An exposed tyrosine, set among glutamines on a helix, was the most distinctive residue of the site on the target, a response regulator from Oceanospirillales (possibly one domain of it). All structures and outcomes here came from a prediction model, and real binding may differ.

Target sequence: MATILLVDDDEQFRYTAKQMLQIDNYRVIEASQGKEAIKALESHHDIELVITDICMPEMDGTELIRSLKERYPSLPVLAISGGQRTLNSRFTLGSARMAGAEQTLTKPISLAKFREAVRESLARSALR

Starting nanobody sequence: EVQLVESGGGLVQAGGSLRLSCVASGITIRNKIMAWYRQPPGNERDWVATILPKGTQYADSVKGRFTVSRDNAKNTLYLQMNSLEPEDTATYYCWDNTDDIWGQGTLVTVSS

Backbone model:
């Protein structure tokens, strides 16, 4: 049973994403912002994946990803980009990957795509 | 073959009500994560409401006015829309989030 840190300031999306993860029996630790995420990682050494929204209004999610990779270089990060802003691509694969994200997903996210991305991120971590 | 077919759209005056239906075939909707989205003319698709195995969620713009529900016996998802405003004008889409299947949409037009 893997433990996943879920970071998103959108309470409604975070609730939905948590239910998606719980379908596959993951243990979920939640954070609503980057500082909470860092504290969770300092307190929980069994976190195997961080899932974070990069379009958070009070914190640049790419800064969070970069900080996580500096402190936890082997910890995979799955980035979620919000909405349709034309080039939500300004916070897309390029920005998140340059910050160190292993994969990115764009809302709206189906269970099937979410499940696949999570499993791939965890599998890659295990091979290291 | 799995299909979602929306119906119940139409023209309604501001302040009115409509109930949209989304009939599923080829799957059962019980315990699925299902959602309604809408696409206003010339704009991107916006989230409206989600029904989960545990609970329901609504966009702020429709909270208190719209209600999502399902009838497992009829394999049908509903969206009850009350106190409609011109800004609710859009094509409404049913989405089976669990299986990643979209309906073709039903148009709702709210006149002032």
């Amino acid at each position: 049973m893997a433990t996943i840190l879920l970071v998103d300031d959108d309470e409604q999306f975070r609730y939905t994403a948590k239910q998606m993860l719980q379908i596959d029996n993951y243990r979920v630790i939640e954070a609503s912002q980057g500082k909470e995420a860092i504290k969770a990682l300092e307190s929980h050494h069994d976190i195997e994946l961080v899932i974070t929204d990069i379009c958070m209004p009070e914190m640049d999610g790419t800064e969070l990803i970069r900080s996580l990779k500096e402190r936890y270089p082997s910890l995979p990060v799955l980035a979620i980009s919000g909405g349709q802003r034309t080039l939500n691509s300004r916070f897309t694969l390029g920005s998140a990957r340059m910050a160190g994200a292993e994969q990115t997903l764009t809302k709206p996210i189906s269970l099937a795509k979410f499940r696949e991305a999570v499993r791939e991120s965890l599998a890659r971590s295990a091979l290291r | 073959e799995v299909q979602l077919v929306e119906s119940g759209g139409g023209l309604v005056q501001a302040g009115g009500s409509l109930r949209l239906s989304c009939v599923a075939s080829g799957i059962t909707i019980r315990n699925k994560i299902m959602a309604w989205y809408r696409q206003p003319p010339g704009n991107e698709r916006d989230w409206v409401a989600t029904i989960l195995p545990k609970g329901t969620q609504y966009a702020d713009s429709v909270k208190g006015r719209f209600t999502v529900s399902r009838d497992n016996a009829k394999n049908t998802l509903y969206l009850q829309m009350n106190s409609l405003e011109p800004e609710d004008t859009a094509t409404y889409y049913c989405w089976d989030n669990t299986d990643d299947i979209w309906g073709q949409g039903t148009l709702v037009t709210v006149s002032s």

Residues were numbered sequentially along each chain, without an antibody scheme. The binder's CDR2 lay against the tyrosine, Y15, and its helical neighbours Q12, T16 and Q19, while CDR1 reached target M20. CDR3 ran along target P108 to L111, where a loop entered another helix. Binder framework residues Y37, E44 and W47 met target P108, Q84 and Q12, respectively. This nanobody served as the initial working design.

The first candidate carried K54E and Q57Y and ranked far lower. In CDR2, K54 had hydrogen-bonded through its backbone to target Y15 and Q19, while Q57 had rested against Q12 and Y15 and bonded to T16 and the Q12 backbone. The candidate could not be placed reliably, so its contacts were unknown. A ring at position 57 may have crowded the helix.

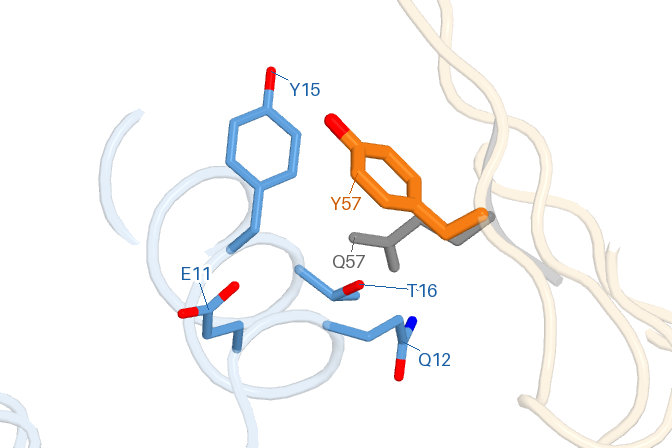
Binder mutation Q57Y near target E11, Q12, Y15 and T16, with the old side chain gray, the new one orange and the target's residues blue. The close-ups each come from a single predicted structure, whose polar contacts are dashed; the text follows the consensus of the predictions, so the two can differ.

Combining K54A, W95L, T98S and D100S was computed to be highly unfavorable. In CDR3, W95 had covered target P108, I109 and S110, T98 had met L111, and D100 had met S110. Shrinking all three, along with K54 in CDR2, plausibly removed too much packing surface, although no trustworthy complex emerged to show it.

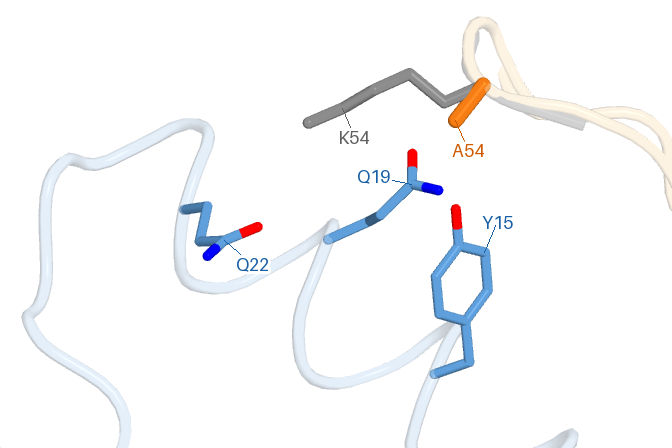
Binder mutation K54A beside target Y15, Q19 and Q22.

With N31T, K54E, Q57I and W95Y, the candidate came out ahead in the prediction and became the working design. CDR1 position 31 had no lasting contact before or after. E54 kept the backbone bond to target Q19 and packed against it, but lost the bond to Y15. I57 gave up the glutamine's hydrogen bonds yet still lay against target Q12 and Y15, suggesting that nonpolar packing sufficed there.

Y95 only grazed target S110, and binder N97 lost its packing on S110 and a hydrogen bond to the L111 backbone. However, binder T98 gained a main-chain bond with target A112. The smaller ring may have let CDR3 settle differently, but no single mutation could be credited.

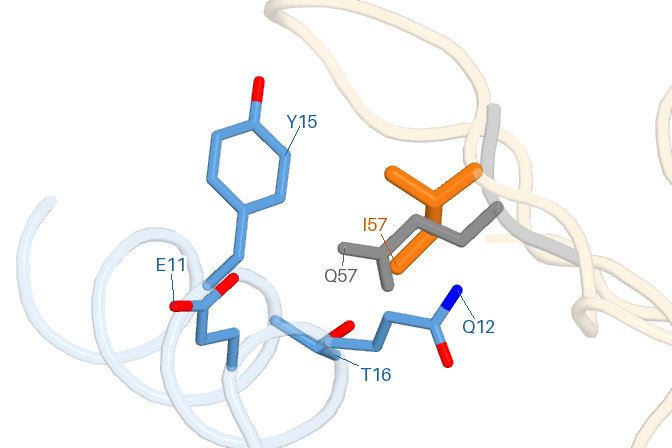
Binder mutation Q57I with target E11, Q12, Y15 and T16.

The CDR1 pair K32N and I33M was predicted to be very harmful. K32 had made no consistent contact, whereas I33 had leaned on target M20. The model found no convincing arrangement for the candidate. Flexible methionine may have been a poor substitute for a compact, branched side chain.

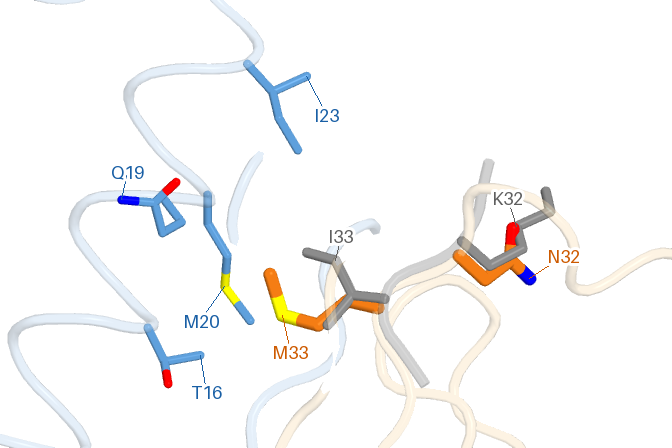
Binder mutations I33M and K32N near target T16, Q19, M20 and I23.

After I57W, Y58H, N97W and D100Y, predicted affinity was much lower. I57 had packed against target Q12 and Y15, and the backbones of Y58 and N97 had bonded to Q12 and L111, respectively. D100 had touched target S110 and formed a salt bridge with K113. The new contacts were unresolved, but tyrosine could not supply that negative charge, and the large rings may have been hard to accommodate.

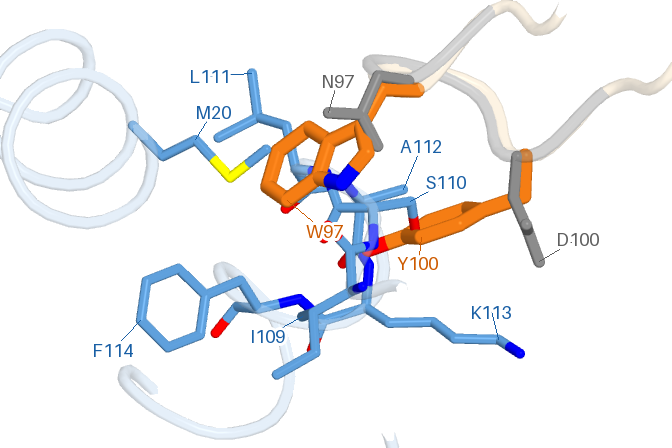
Binder mutations N97W and D100Y with target M20 and I109 to F114.

P53T with D100S fell far behind in the prediction. P53 in CDR2 had only brushed target Q19, while D100 had paired with K113. With no dependable placement to inspect, loss of the charge pair and loss of proline's restraint on the loop were both possible causes.

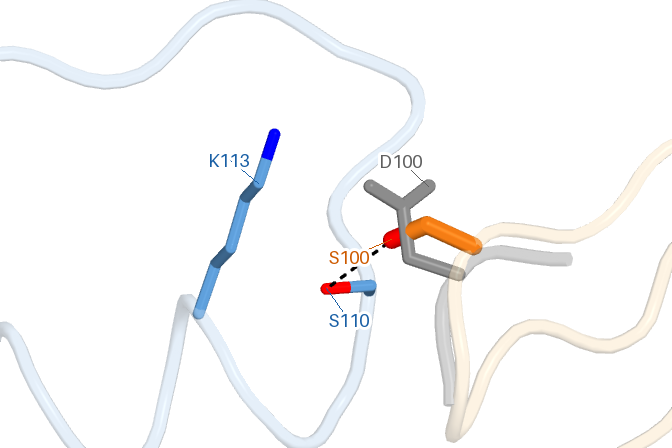
Binder mutation D100S beside target S110 and K113.

The candidate bearing I33L and Y95L ranked much lower. I33 had sat against target M20, and Y95 had lightly touched S110. Both replacements were hydrophobic, yet the binding geometry became uncertain, which suggested that side-chain shape mattered at one or both positions.

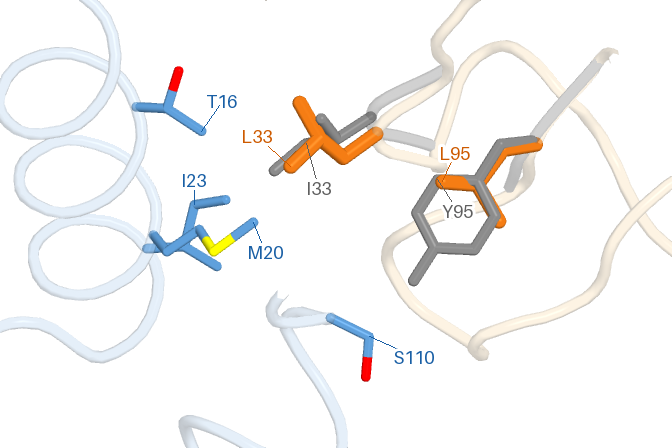
Binder mutations I33L and Y95L with target T16, M20, I23 and S110.

Introducing I33M alongside N97S was computed to be strongly unfavorable. The old residues had provided packing on target M20 and a main-chain bond with L111. Serine could in principle keep such a bond, but no reliable structure showed whether it did. Suspicion again fell on methionine at position 33, although it had not been tested alone.

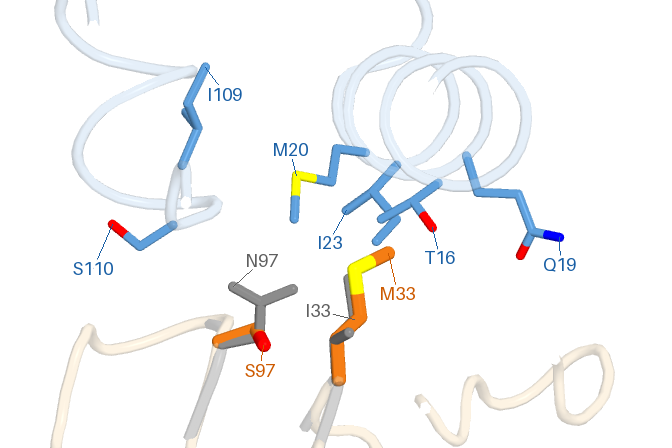
Binder mutations N97S and I33M near target T16, Q19, M20, I23, I109 and S110.

Two glycine mutations, P53G and N97G, lowered predicted affinity sharply. P53 had skimmed target Q19, and N97 had paired its backbone with that of L111. Glycine widens the range of shapes open to a loop, so loosening CDR2 and CDR3 together may explain why the model settled on no clear complex.

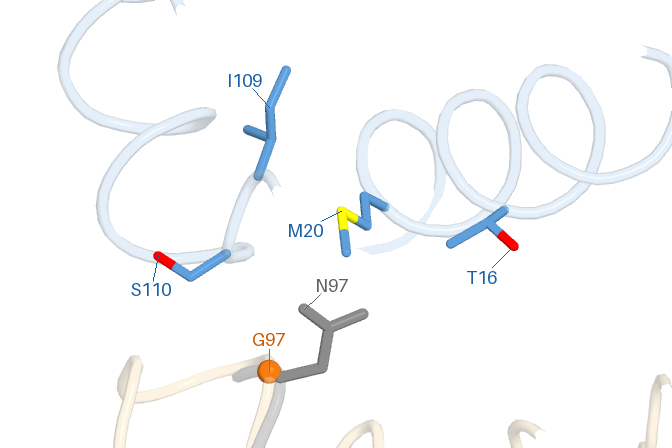
Binder mutation N97G with target T16, M20, I109 and S110.

The adjacent CDR2 mutations L52F and P53K raised predicted affinity, and both entered the working design. F52 lay against target Y15, T16 and Q19, as leucine had. K53 made no persistent contact in place of proline's slight touch on Q19, and binder E54 stopped packing against that glutamine. The broader aromatic face may have covered the helix near Y15 more fully, though replacing proline could also have eased the loop.

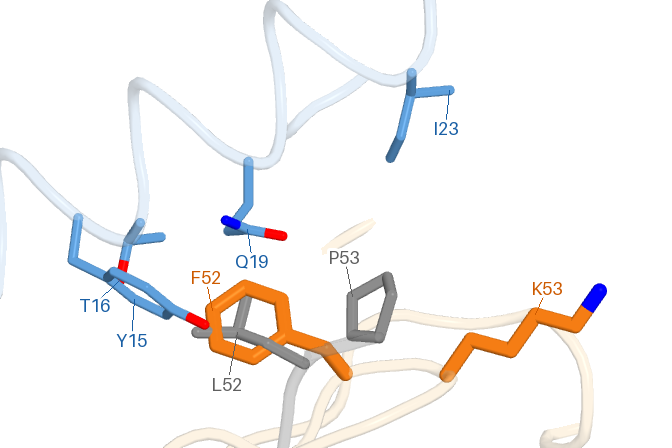
Binder mutations L52F and P53K beside target Y15, T16, Q19 and I23.

I57M together with T98L was predicted to be severely harmful. I57 had rested on target Q12 and Y15, while T98 had packed against L111 and bonded to A112 through the main chain. The candidate's position on the target was uncertain. Both mutations replaced a side chain branched next to the backbone with a longer one, perhaps spoiling a close fit.

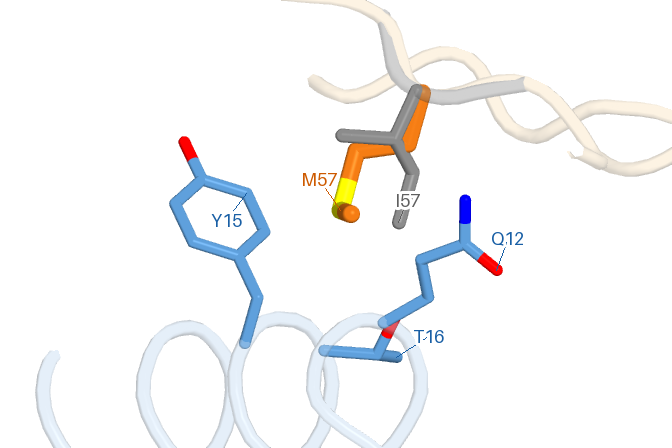
Binder mutation I57M with target Q12, Y15 and T16.

A candidate with T31D, I33M, I57F and Y95W ranked far below the working design. T31 had lacked a regular partner, but I33 had met target M20, I57 had met Q12 and Y15, and Y95 by now lay against P108. No credible complex was obtained. Methionine at 33 and a ring at 57 echoed earlier setbacks, although their effects could not be separated.

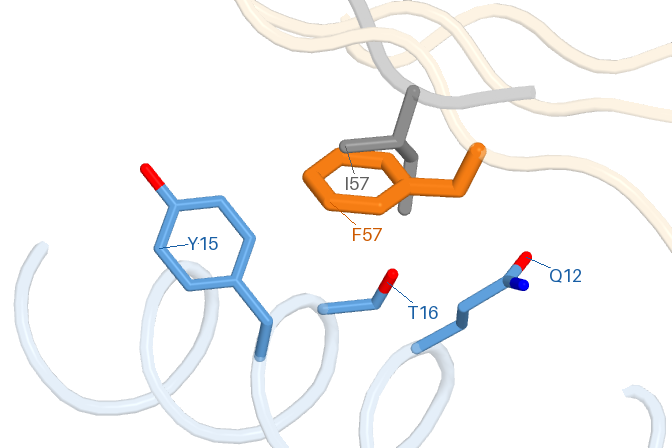
Binder mutation I57F near target Q12, Y15 and T16.

The set T31D, K53L, I57L and Y95W came out behind in the prediction. Positions 31 and 53 still had no stable contacts, and L57 retained the packing on target Q12 and Y15. W95 spread over target P108, I109 and S110, binder Y37 regained P108, and N97 recovered its S110 packing and its bond to the L111 backbone. However, binder I33 lost target M20. The richer contact along the loop may have come at the expense of the helix.

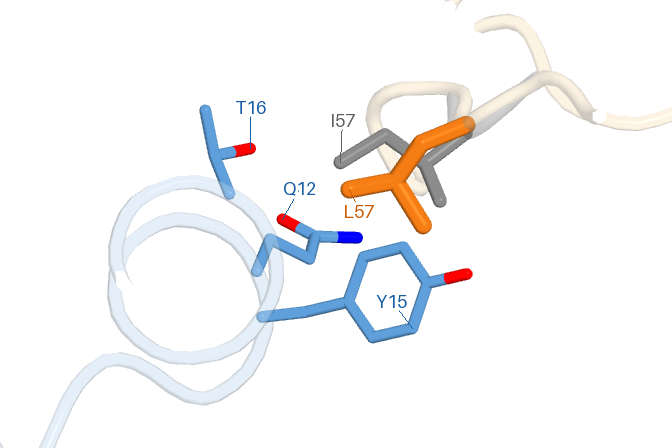
Binder mutation I57L beside target Q12, Y15 and T16.

Pairing F52D with D100Y was computed to be very unfavorable. F52 had covered target Y15, T16 and Q19, and D100 had engaged S110 and K113. The new interface could not be defined, but putting a small charged group on a packing surface while removing a salt bridge probably suited neither patch.

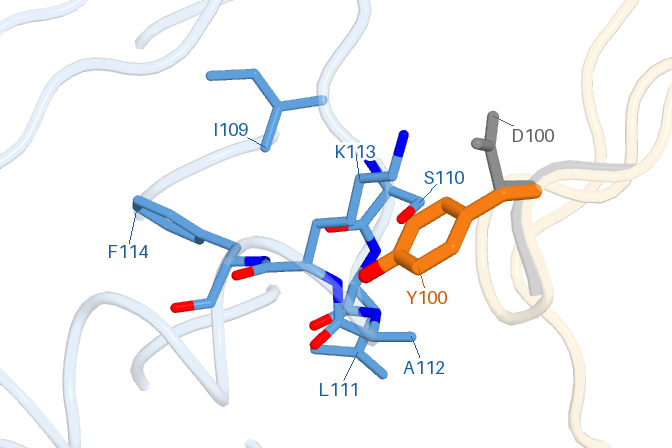
Binder mutation D100Y with target I109 to F114.

For T31D, K32A, K53I and Y95W, predicted affinity was far lower. Of the replaced residues, only Y95 had held a steady contact, with target P108, and the candidate gave no reliable placement. The contacts did not explain so large a drop.

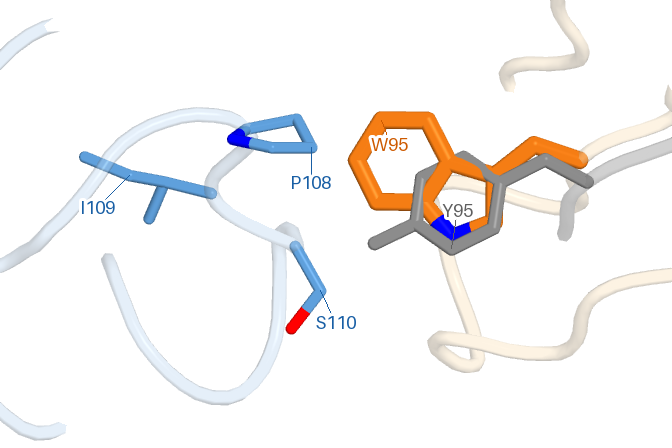
Binder mutation Y95W near target P108, I109 and S110.

The mutations Y58K, A59D, Y95P and D100R left their candidate far behind in the prediction. In CDR2, the Y58 backbone had bonded to target Q12, which A59 had grazed. Y95 had met target P108, and D100 had met S110 and K113. Arginine may have repelled that lysine, and proline may have distorted the base of CDR3, but the modelled complex was too doubtful to tell.

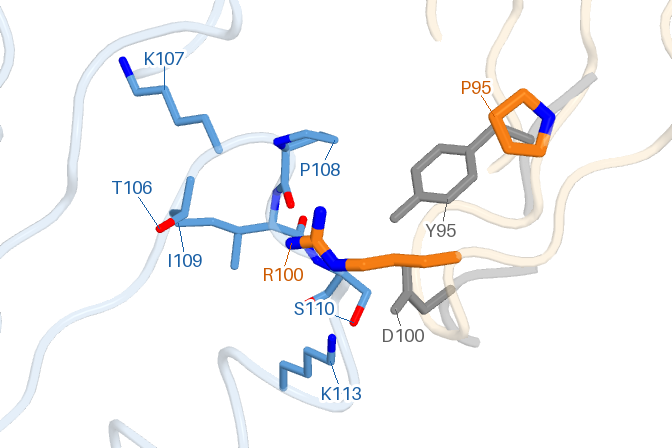
Binder mutations D100R and Y95P with target T106 to S110 and K113.

The best design overall was the one completed by L52F and P53K, which also carried N31T, K54E, Q57I and W95Y. It ranked far higher than the starting nanobody, and its interface was predicted with moderate confidence.

Final sequence: EVQLVESGGGLVQAGGSLRLSCVASGITIRTKIMAWYRQPPGNERDWVATIFKEGTIYADSVKGRFTVSRDNAKNTLYLQMNSLEPEDTATYYCYDNTDDIWGQGTLVTVSS

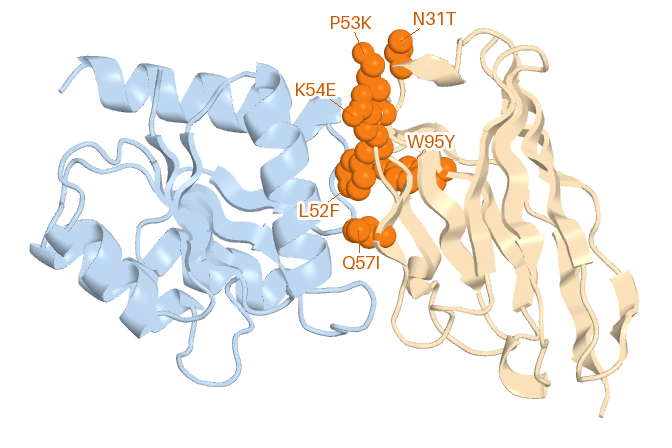
The whole final complex, with the target pale blue, the binder pale orange and the side chains that differ from the start as orange spheres.

The predictions favored a binder that held both the Y15 helix and the stretch from target P108 to K113. On the helix, they favored nonpolar side chains of particular shapes: phenylalanine at binder position 52 over Y15, T16 and Q19, isoleucine at 57 against Q12 and Y15, and isoleucine at 33 on M20. Target Q12 was further held by packing from binder W47 and by hydrogen bonds from D60 and the Y58 backbone.

Along the second stretch, the favored arrangement placed the rings of binder Y95 and W102 on target P108. The small polar residues N97 and T98 bonded to the target backbone at I109, L111 and A112, and the acidic D100 paired with target K113.

The predictions argued against aromatic rings at binder position 57, methionine or leucine at 33, aspartate at 52, replacing N97 or T98, and removing the negative charge at 100. Because every candidate combined mutations, these preferences remained inferences. Taken together, they favored keeping both patches engaged over adding contacts at one while losing them at the other.